# Shaping a minibinder against a heme-binding protein

The starting design is a helical minibinder of 67 residues, and the model cannot say with confidence how it sits on its target. That target is a heme-binding protein from Alphaproteobacteria, or possibly one domain of it. All structures and binding effects described here are computed, not measured.

Target sequence: MALVLQKASLTMDAARRIAEAAVARAEQDGLKIAVAVVDQEGAPLALLRMDGVPAPIAEFALDKAYTAAVTGAKTKDFFEHIDSSPALRLGLISRSRLLVWGGGVPAGVDGQIAGGVGVSGGPEEADIACAQHALDAVLGG

Starting binder: QSVEELIKEVFNGKDEELEEMAEEIAEKGFELMKRNLERVLRYYRNGEITKEEARDFLEQMLRFVNQ

The two are predicted to dock like this:
């Protein structure tokens, strides 16, 4: 029986590239956003807040990234992911950081969740698109 | 303080559209959604987000609870 686990987790360099790709996509679309990237534990690695985006929007981006990393699901799909587990629903209620609307996307690498990306500030579908584009651009989808 | 009490404190009948949106979210949402709503309402009340930003968040939450 193994005594330790090996877990994939995003590096700071990957997180920086992901955050920059999200901002670049938002700029192309004429949007102002904040983007956050967290590691496998949900710990912050990168946060970019475009000029004029209020600070609370950046906090929402961070919480979307956290939620995606710890649940392994897009924040838009959160309830479909936990729908069949009353214990999970009750346990997750105690977490003040969980957000249930779109813009958070888990960062998958070789079948593992290595972190999460959260985007806030644009329309919901645009936030999701920026997050997904950024992951695809850096991690290959 | 309940989210229902916070809604009335924040809007106090002065923005019927946003107040009705928040009330529908609170009625249809479970506890985690109510906590998310409270965060938006407090930021709006404190002037940390604009009315437009608050509306955008409330609209996203409404779409979620009406799925």
């Amino acid at each position: 029986m193994a005594l330790v686990l090996q877990k994939a987790s995003l590096t700071m360099d990957a997180a920086r590239r992901i955050a920059e790709a999200a901002v670049a996509r938002a700029e192309q679309d004429g949007l102002k956003i904040a983007v956050a990237v967290v590691d496998q534990e949900g710990a912050p690695l990168a946060l970019l807040r475009m000029d004029g985006v209020p600070a609370p929007i950046a906090e929402f981006a961070l919480d979307k990234a956290y939620t995606a990393a710890v649940t392994g699901a897009k924040t838009k799909d959160f309830f479909e992911h936990i729908d069949s587990s009353p214990a999970l629903r009750l346990g997750l209620i105690s977490r003040s950081r969980l957000l249930v609307w779109g813009g958070g996307v888990p960062a998958g690498v070789d079948g593992q969740i290595a972190g999460g990306v959260g985007v806030s500030g644009g329309p919901e579908e645009a936030d999701i698109a920026c997050a997904q584009h950024a992951l695809d651009a850096v991690l290959g989808g | 303080q309940s989210v229902e009490e916070l809604i009335k404190e924040v809007f106090n009948g002065k923005d019927e559209e946003l107040e009705e949106m928040a009330e529908e979210i609170a009625e249809k949402g479970f506890e985690l959604m109510k906590r998310n709503l409270e965060r938006v309402l407090r930021y709006y009340r404190n002037g940390e987000i604009t009315k437009e930003e608050a509306r955008d968040f409330l609209e996203q939450m409404l779409r979620f609870v009406n799925q």

Each step makes one or more substitutions in the incumbent, the best design so far, and is judged against it. Substitutions and helix numbers always refer to the binder.

## The binder's third and fourth helices

Q: Step 1 is R39L+F64M, in helices 3 and 4 respectively. Neither original residue has contacts that can be assigned. What does the pair do?

A: Predicted binding is reduced. The variant has no reliable placement either, so there are no contacts to explain the drop. The starting design remains the incumbent.

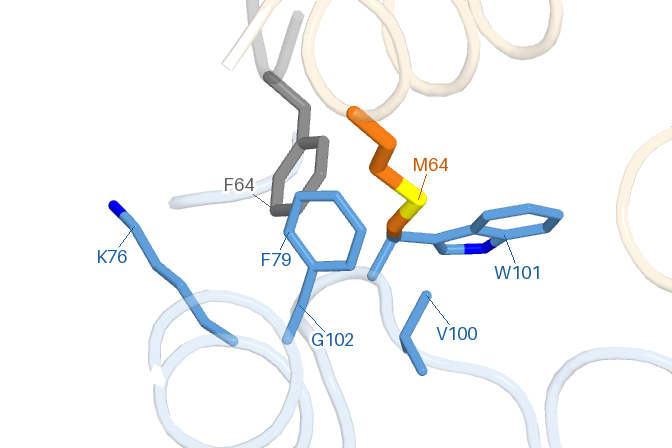
F64M near target K76, F79 and W101, with the old side chain in gray, the new one in orange and target residues in blue. Each close-up shows one of several predicted models, with close polar atoms joined by dashes; a bond that most other predictions lack is treated as absent in the text.

Q: Step 2 is D56N+F64R, both in helix 4 and again at positions without known partners. How does it fare?

A: The pair is predicted to be highly advantageous, and this becomes the incumbent. The binder now has a defined pose. Its N56 hydrogen-bonds to the backbone of target G122, while its R64 lies against target K76 and F79 and forms a salt bridge with E124. Removing a negative charge and adding a positive one plausibly suits this acidic spot, though neither substitution can be credited alone.

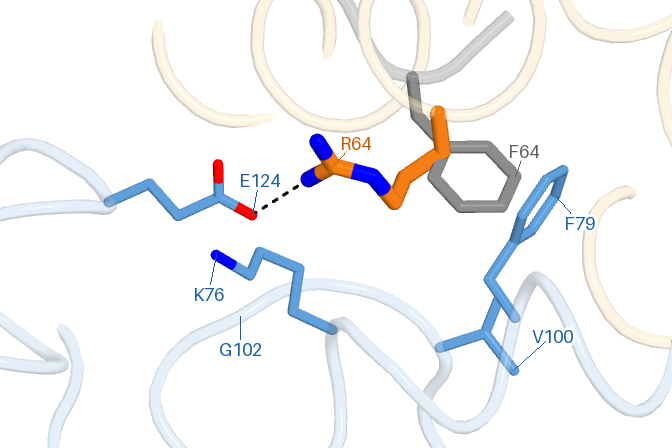
F64R with target K76, F79, V100, G102 and E124.

## Around target L98 to W101 and the flanking charges

Q: Step 3 is N36L, in helix 3. The asparagine hydrogen-bonds to the backbone of target L98 and V100 and rests on L99 and W101. What happens with leucine?

A: By the model, the variant is far less likely to bind. Leucine still touches target L99 and W101, but the hydrogen bonds vanish, and binder L32 loses target L98 and V100. The amide probably pins helix 3 to this loop in a way that a hydrocarbon of similar size cannot.

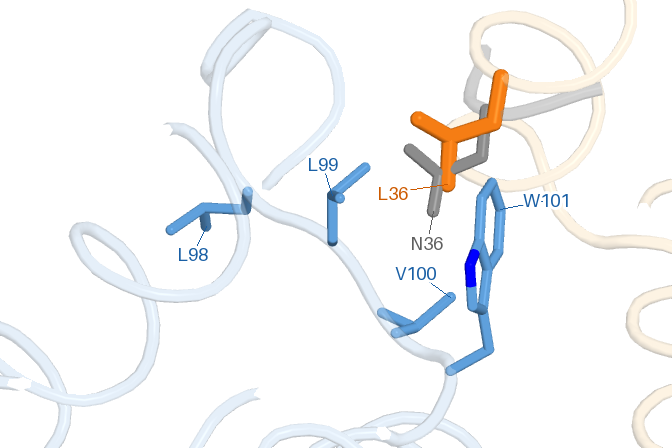
N36L with target L98, L99, V100 and W101.

Q: Step 4 is E48R+F57K. Binder E48, in a loop, touches target P56, and binder F57, in helix 4, sits against target I57, F60 and W101. What follows?

A: Predicted binding is sharply reduced, and the pose becomes uncertain. Putting lysine against a hydrophobic patch is a plausible cause, but the charge reversal at binder position 48 may also contribute.

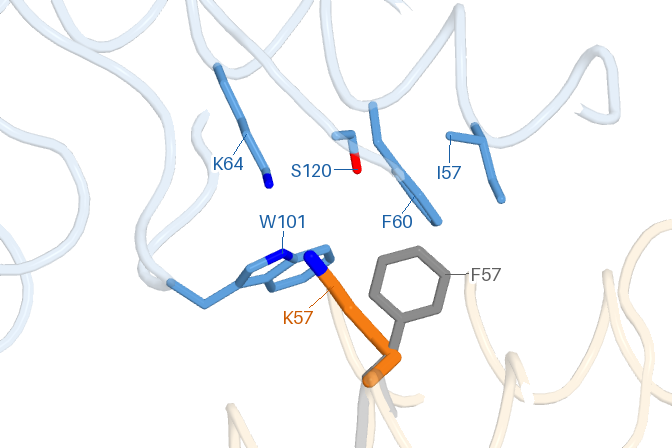
F57K, overlaid on the earlier design's pose, with target I57, F60, K64, W101 and S120.

Q: Step 5 is R39K. The arginine leans on target F60 and pairs with D63. How does lysine compare?

A: The substitution is predicted to be damaging. Lysine keeps both interactions and adds a hydrogen bond to the backbone of target S96, while binder E48 leaves target P56. These contacts do not clearly explain the loss, though arginine's broad, flat tip may fit better.

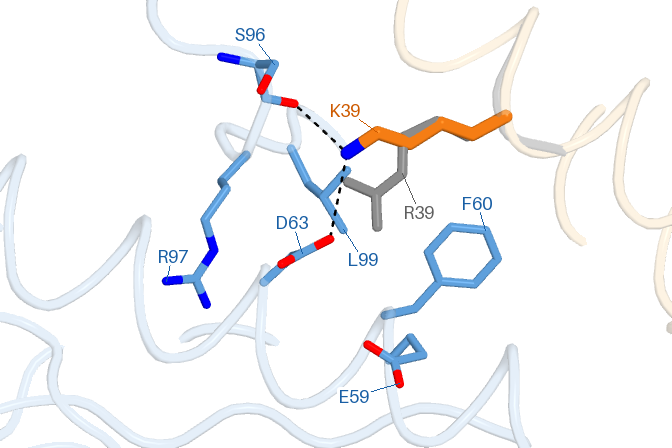
R39K with target E59, F60, D63, S96, R97 and L99.

Q: Step 6 is R63E, in helix 4, where the arginine makes a salt bridge to target E124. What does reversing the charge do?

A: The model rates this variant less likely to bind. The new glutamate sits close to target E124, and binder R64 now approaches the positive target K76. An attraction appears to have been traded for repulsion.

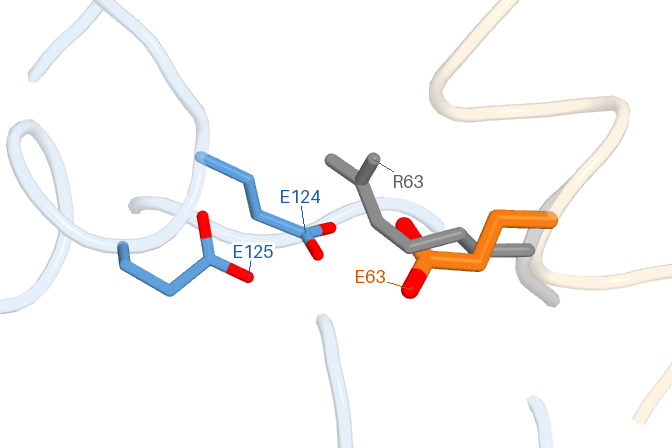
R63E with target E124 and E125.

## Helix 3 and the target's long loop

Q: Step 7 is L32Q+Q60M. Binder L32, early in helix 3, touches target L98 and V100, and binder Q60, in helix 4, touches target W101 and E124. What is the result?

A: Together they are predicted to be very damaging, and the binder can no longer be placed reliably. A polar group at a greasy site could be responsible, as could the loss of the amide at binder position 60.

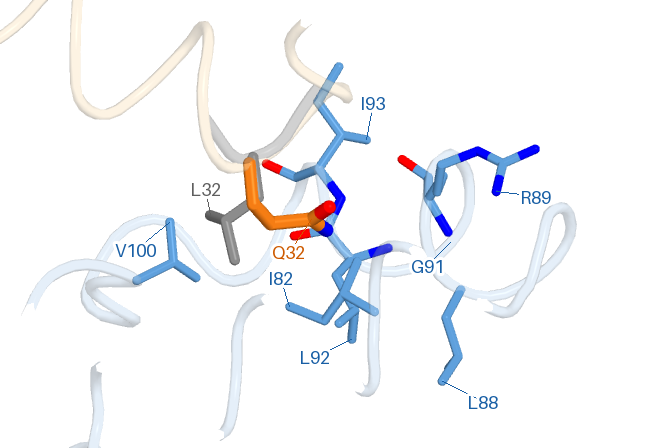
L32Q, overlaid on the earlier design's pose, with target I82, L92, I93 and V100.

Q: Step 8 is L32M, replacing the leucine that meets target L98 and V100. How does a longer, more flexible side chain do?

A: Predicted binding is reduced. Methionine keeps those partners and also reaches target F78, I82 and L92, while binder E48 loses target P56. The wider reach gives no obvious reason for the decline, a reminder that extra contacts need not mean a better fit.

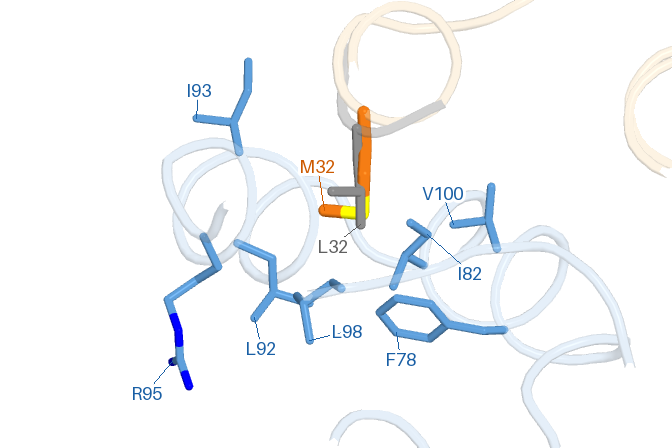
L32M with target F78, I82, L92, L98 and V100.

Q: Step 9 is L32P, at the same leucine beside target L98 and V100. What about proline?

A: It is predicted to be tolerated, with about the same result as the incumbent, which stays. Proline touches target I93 instead. Binder F30 gains target F78, binder R35 hydrogen-bonds to the backbone of target R95, and binder Q60 bonds to target W101, although binder E48 loses target P56. These adjustments may offset the missing leucine, and a helix's first turn often accepts proline.

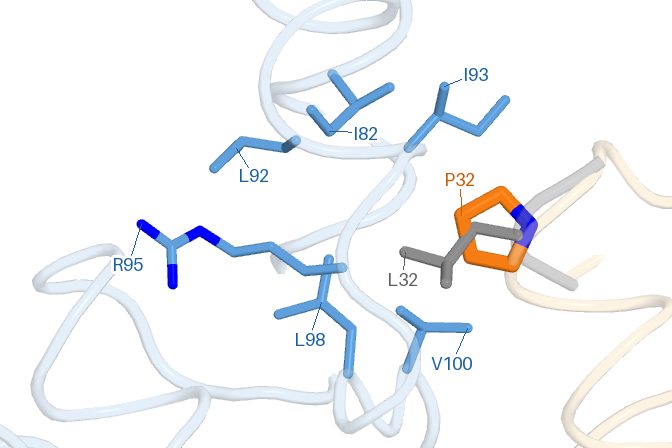
L32P with target L92, I93, R95, L98 and V100.

Q: Step 10 is R39D, at the arginine that contacts target F60 and D63. How does aspartate behave there?

A: The variant is much less likely to bind, by the model, and has no dependable pose. A short acid cannot make the salt bridge and would probably be repelled by target D63 and nearby E59.

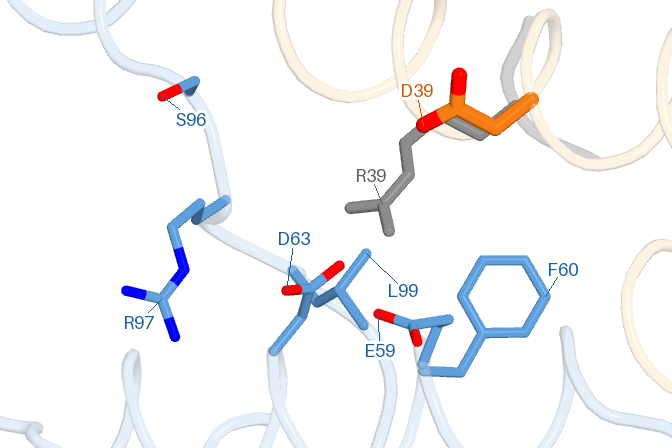
R39D with target E59, F60, D63 and S96.

Q: Step 11 is N36D, at the asparagine that bonds to the backbone of target L98 and V100 and touches L99 and W101. What changes when an amide becomes an acid?

A: Predicted binding is greatly reduced, and the model loses confidence in the placement. Aspartate keeps the shape but, like leucine, has no side-chain hydrogen-bond donor. Both results suggest that the target backbone needs the amide's NH2 group.

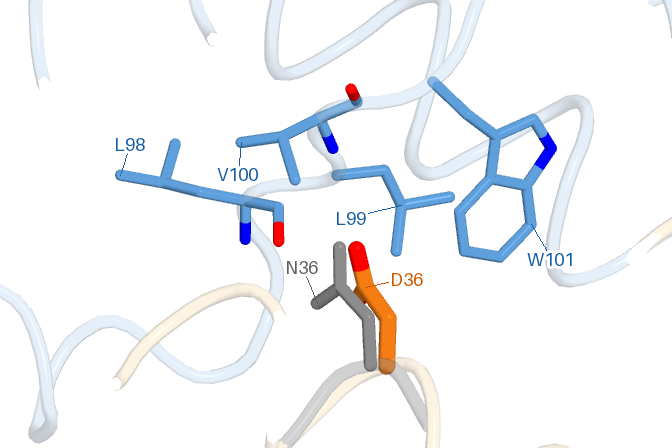
N36D, overlaid on the earlier design's pose, with target L98, L99, V100 and W101.

Q: Step 12 is E31Q+L32A, at the start of helix 3. The glutamate rests on target I93 and the leucine on target L98 and V100. What comes of this pair?

A: It is predicted to be severely damaging, leaving no clear pose. Alanine may give up hydrophobic contact without the compensation seen with proline, but its effect cannot be separated from that of E31Q.

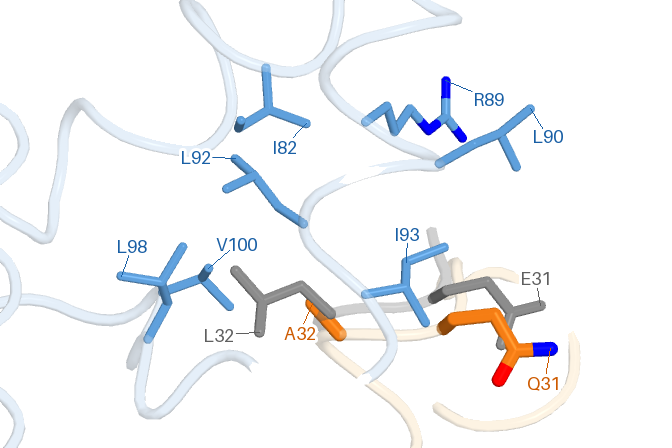
E31Q+L32A with target R89, L90, I93, L98 and V100.

## The binder's loops and the aromatic patches

Q: Step 13 is F30P, in the loop leading into helix 3. The phenylalanine contacts target F79, I82, D83, R89 and V100. What does proline do here?

A: Predicted binding is greatly improved, making this the new incumbent. Proline keeps target F79, I82 and R89. The backbones of binder K28 and E31 now hydrogen-bond to target R89, and E31 also lies against it. Binder R35 loses a bond to the backbone of target I93, and binder E48 loses target P56. The small, rigid ring probably sets the loop in a shape that presents its backbone to the target.

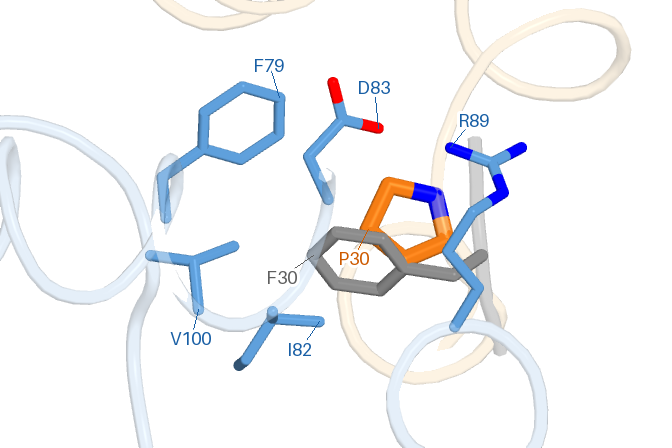
F30P with target F79, I82, D83, R89 and V100.

Q: Step 14 is F57P, within helix 4, where the phenylalanine meets target I57, F60 and W101. How does it turn out?

A: The substitution is predicted to be advantageous and is carried forward. Proline touches only target W101. Binder Y43 gains target E59, binder E48 regains target P56, and binder Q60 hydrogen-bonds to the backbone of target G102. Meanwhile binder E31, R35 and E53 stop pressing on target R89, I93 and I57, respectively. Proline usually strains a helix, but here a compact nonpolar residue may let its neighbours settle more favorably.

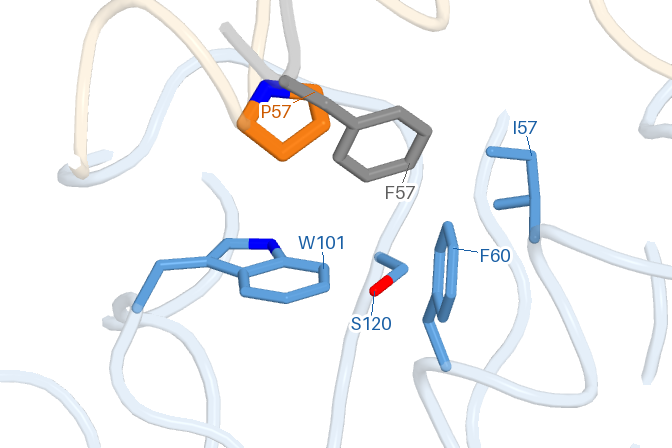
F57P with target I57, F60, W101 and S120.

Q: Step 15 is L32Y+P57L. Binder L32 now nestles among target I82, L92, L98 and V100, and binder P57 rests on target W101. What do larger side chains bring?

A: By the model, binding becomes far less likely. Tyrosine touches target F79, I82 and V100, while the new leucine contacts target F60 and W101 and bonds to W101 through its backbone. Binder R35 and V40 gain target S94 and W101, respectively, but the backbone bonds to target R89 disappear and binder P30 leaves target I82. Added bulk at either site may displace the binder's loop.

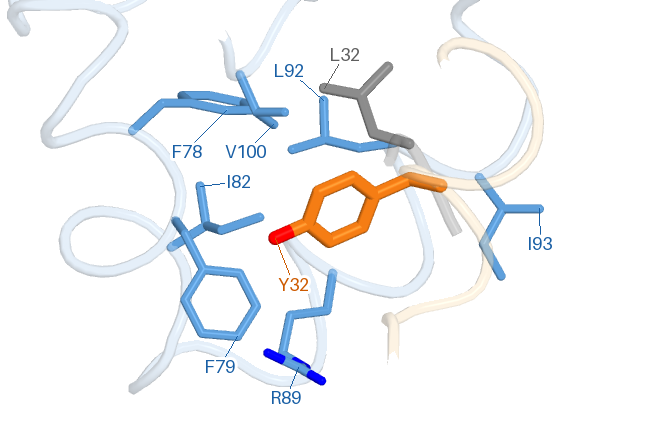
L32Y with target F79, I82, R89, L92 and V100.

Q: Step 16 is I49M, in the loop before helix 4. The isoleucine sits on target P56 and I57. How does methionine fare?

A: It is predicted to be damaging. Methionine keeps target P56 but trades I57 for F60. Binder R35 picks up target I93, and binder R64 loses a hydrogen bond to the backbone of target V100. The branched isoleucine may hold this edge more firmly.

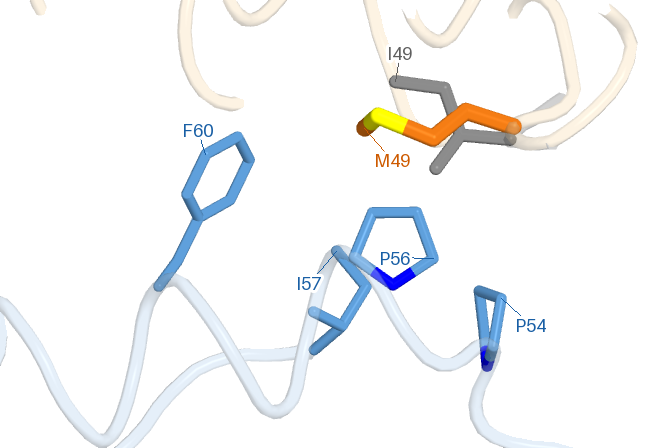
I49M with target P54, P56, I57 and F60.

## Along target P56 to D63 and the L92 pocket

Q: Step 17 is R39G+E48I. Binder R39 now forms salt bridges with target E59 and D63 and bonds to the backbone of S96, while binder E48 touches target P56. What is the effect?

A: Predicted binding is drastically reduced, with no trustworthy pose. Glycine removes the arginine's interactions and tends to loosen a helix. That fits the other results at this position, though E48I may share responsibility.

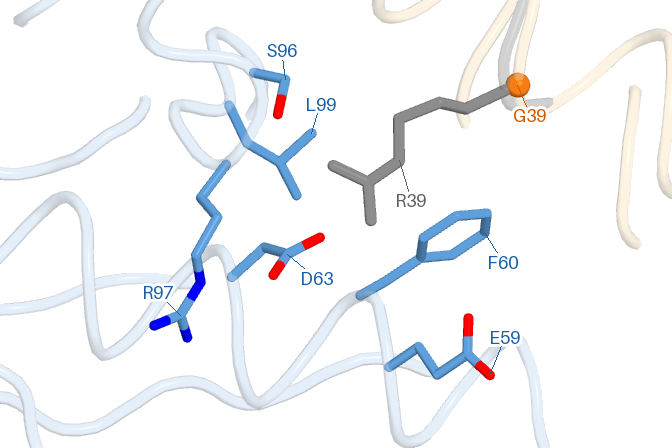
R39G with target E59, F60, D63 and S96.

Q: Step 18 is L32K, at the leucine surrounded by target I82, L92, L98 and V100. How does lysine do?

A: The model predicts it to be highly damaging. Lysine leaves that pocket, touching target I93 and hydrogen-bonding to the backbone of I93 and R95. Binder V40 gains target W101, but binder K28 loses its bond to target R89, and binder P30 loses target I82 and R89. The charge probably avoids the nonpolar pocket and pulls the neighbouring loop out of place.

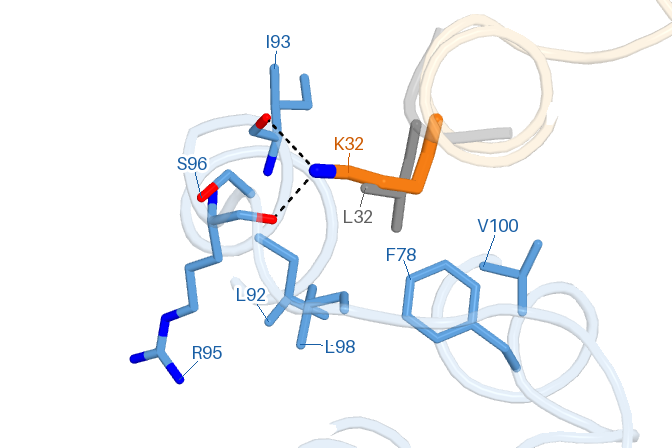
L32K with target L92, I93, R95, L98 and V100.

Q: Step 19 is E48D, at the loop glutamate touching target P56. Does side-chain length matter here?

A: Predicted binding is essentially unchanged, and the incumbent stays. Aspartate keeps both the charge and the contact with target P56, so the extra length seems dispensable.

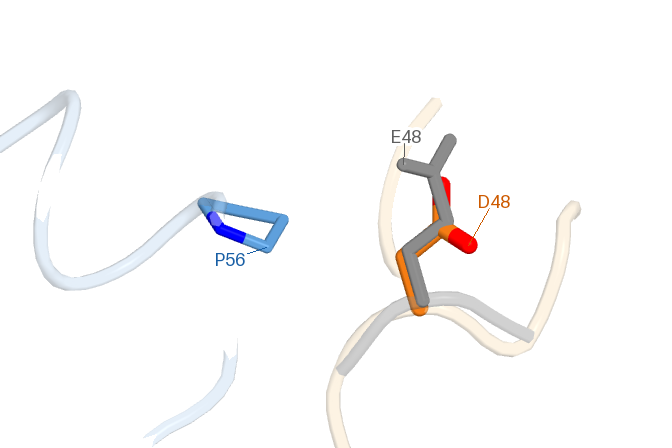
E48D with target P56.

## What this target wants

The best design is the one from step 14, carrying F30P+D56N+F57P+F64R. It has a confidently modelled interface, and its predicted binding is far better than that of the starting design.

Final binder: QSVEELIKEVFNGKDEELEEMAEEIAEKGPELMKRNLERVLRYYRNGEITKEEARNPLEQMLRRVNQ

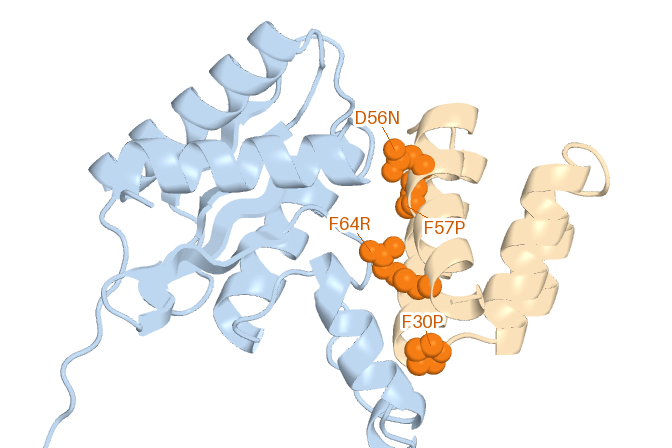
The whole final complex, with the target in pale blue, the binder in pale orange and the side chains that differ from the start as orange spheres.

The predictions favor a polar anchor amid hydrophobic contacts. Binder N36 bonds to the backbone of target L98 and V100, while binder L32 fills the pocket beside it. Leucine is the preferred residue at position 32, although proline is tolerated in an earlier design. Binder I49 suits the edge at target P56 and I57, and either acid serves at binder position 48.

They also favor arginine opposite the target's acids, with binder R39 facing target E59 and D63, and binder R63 and R64 facing target E124. R64 is supported only as a pair with binder N56, which bonds to the backbone of target G122.

At binder positions 30 and 57, the model prefers proline to phenylalanine. P30 accompanies backbone bonding to target R89, and P57 joins binder Q60 and M61 around target W101.

The predictions argue against acids at binder positions 36, 39 and 63, lysine at 32 or 39, methionine at 32 or 49, and losing the hydrogen-bond donor at 36. On this target, they favor compact packing and well-placed hydrogen bonds and charges over simply touching more surface.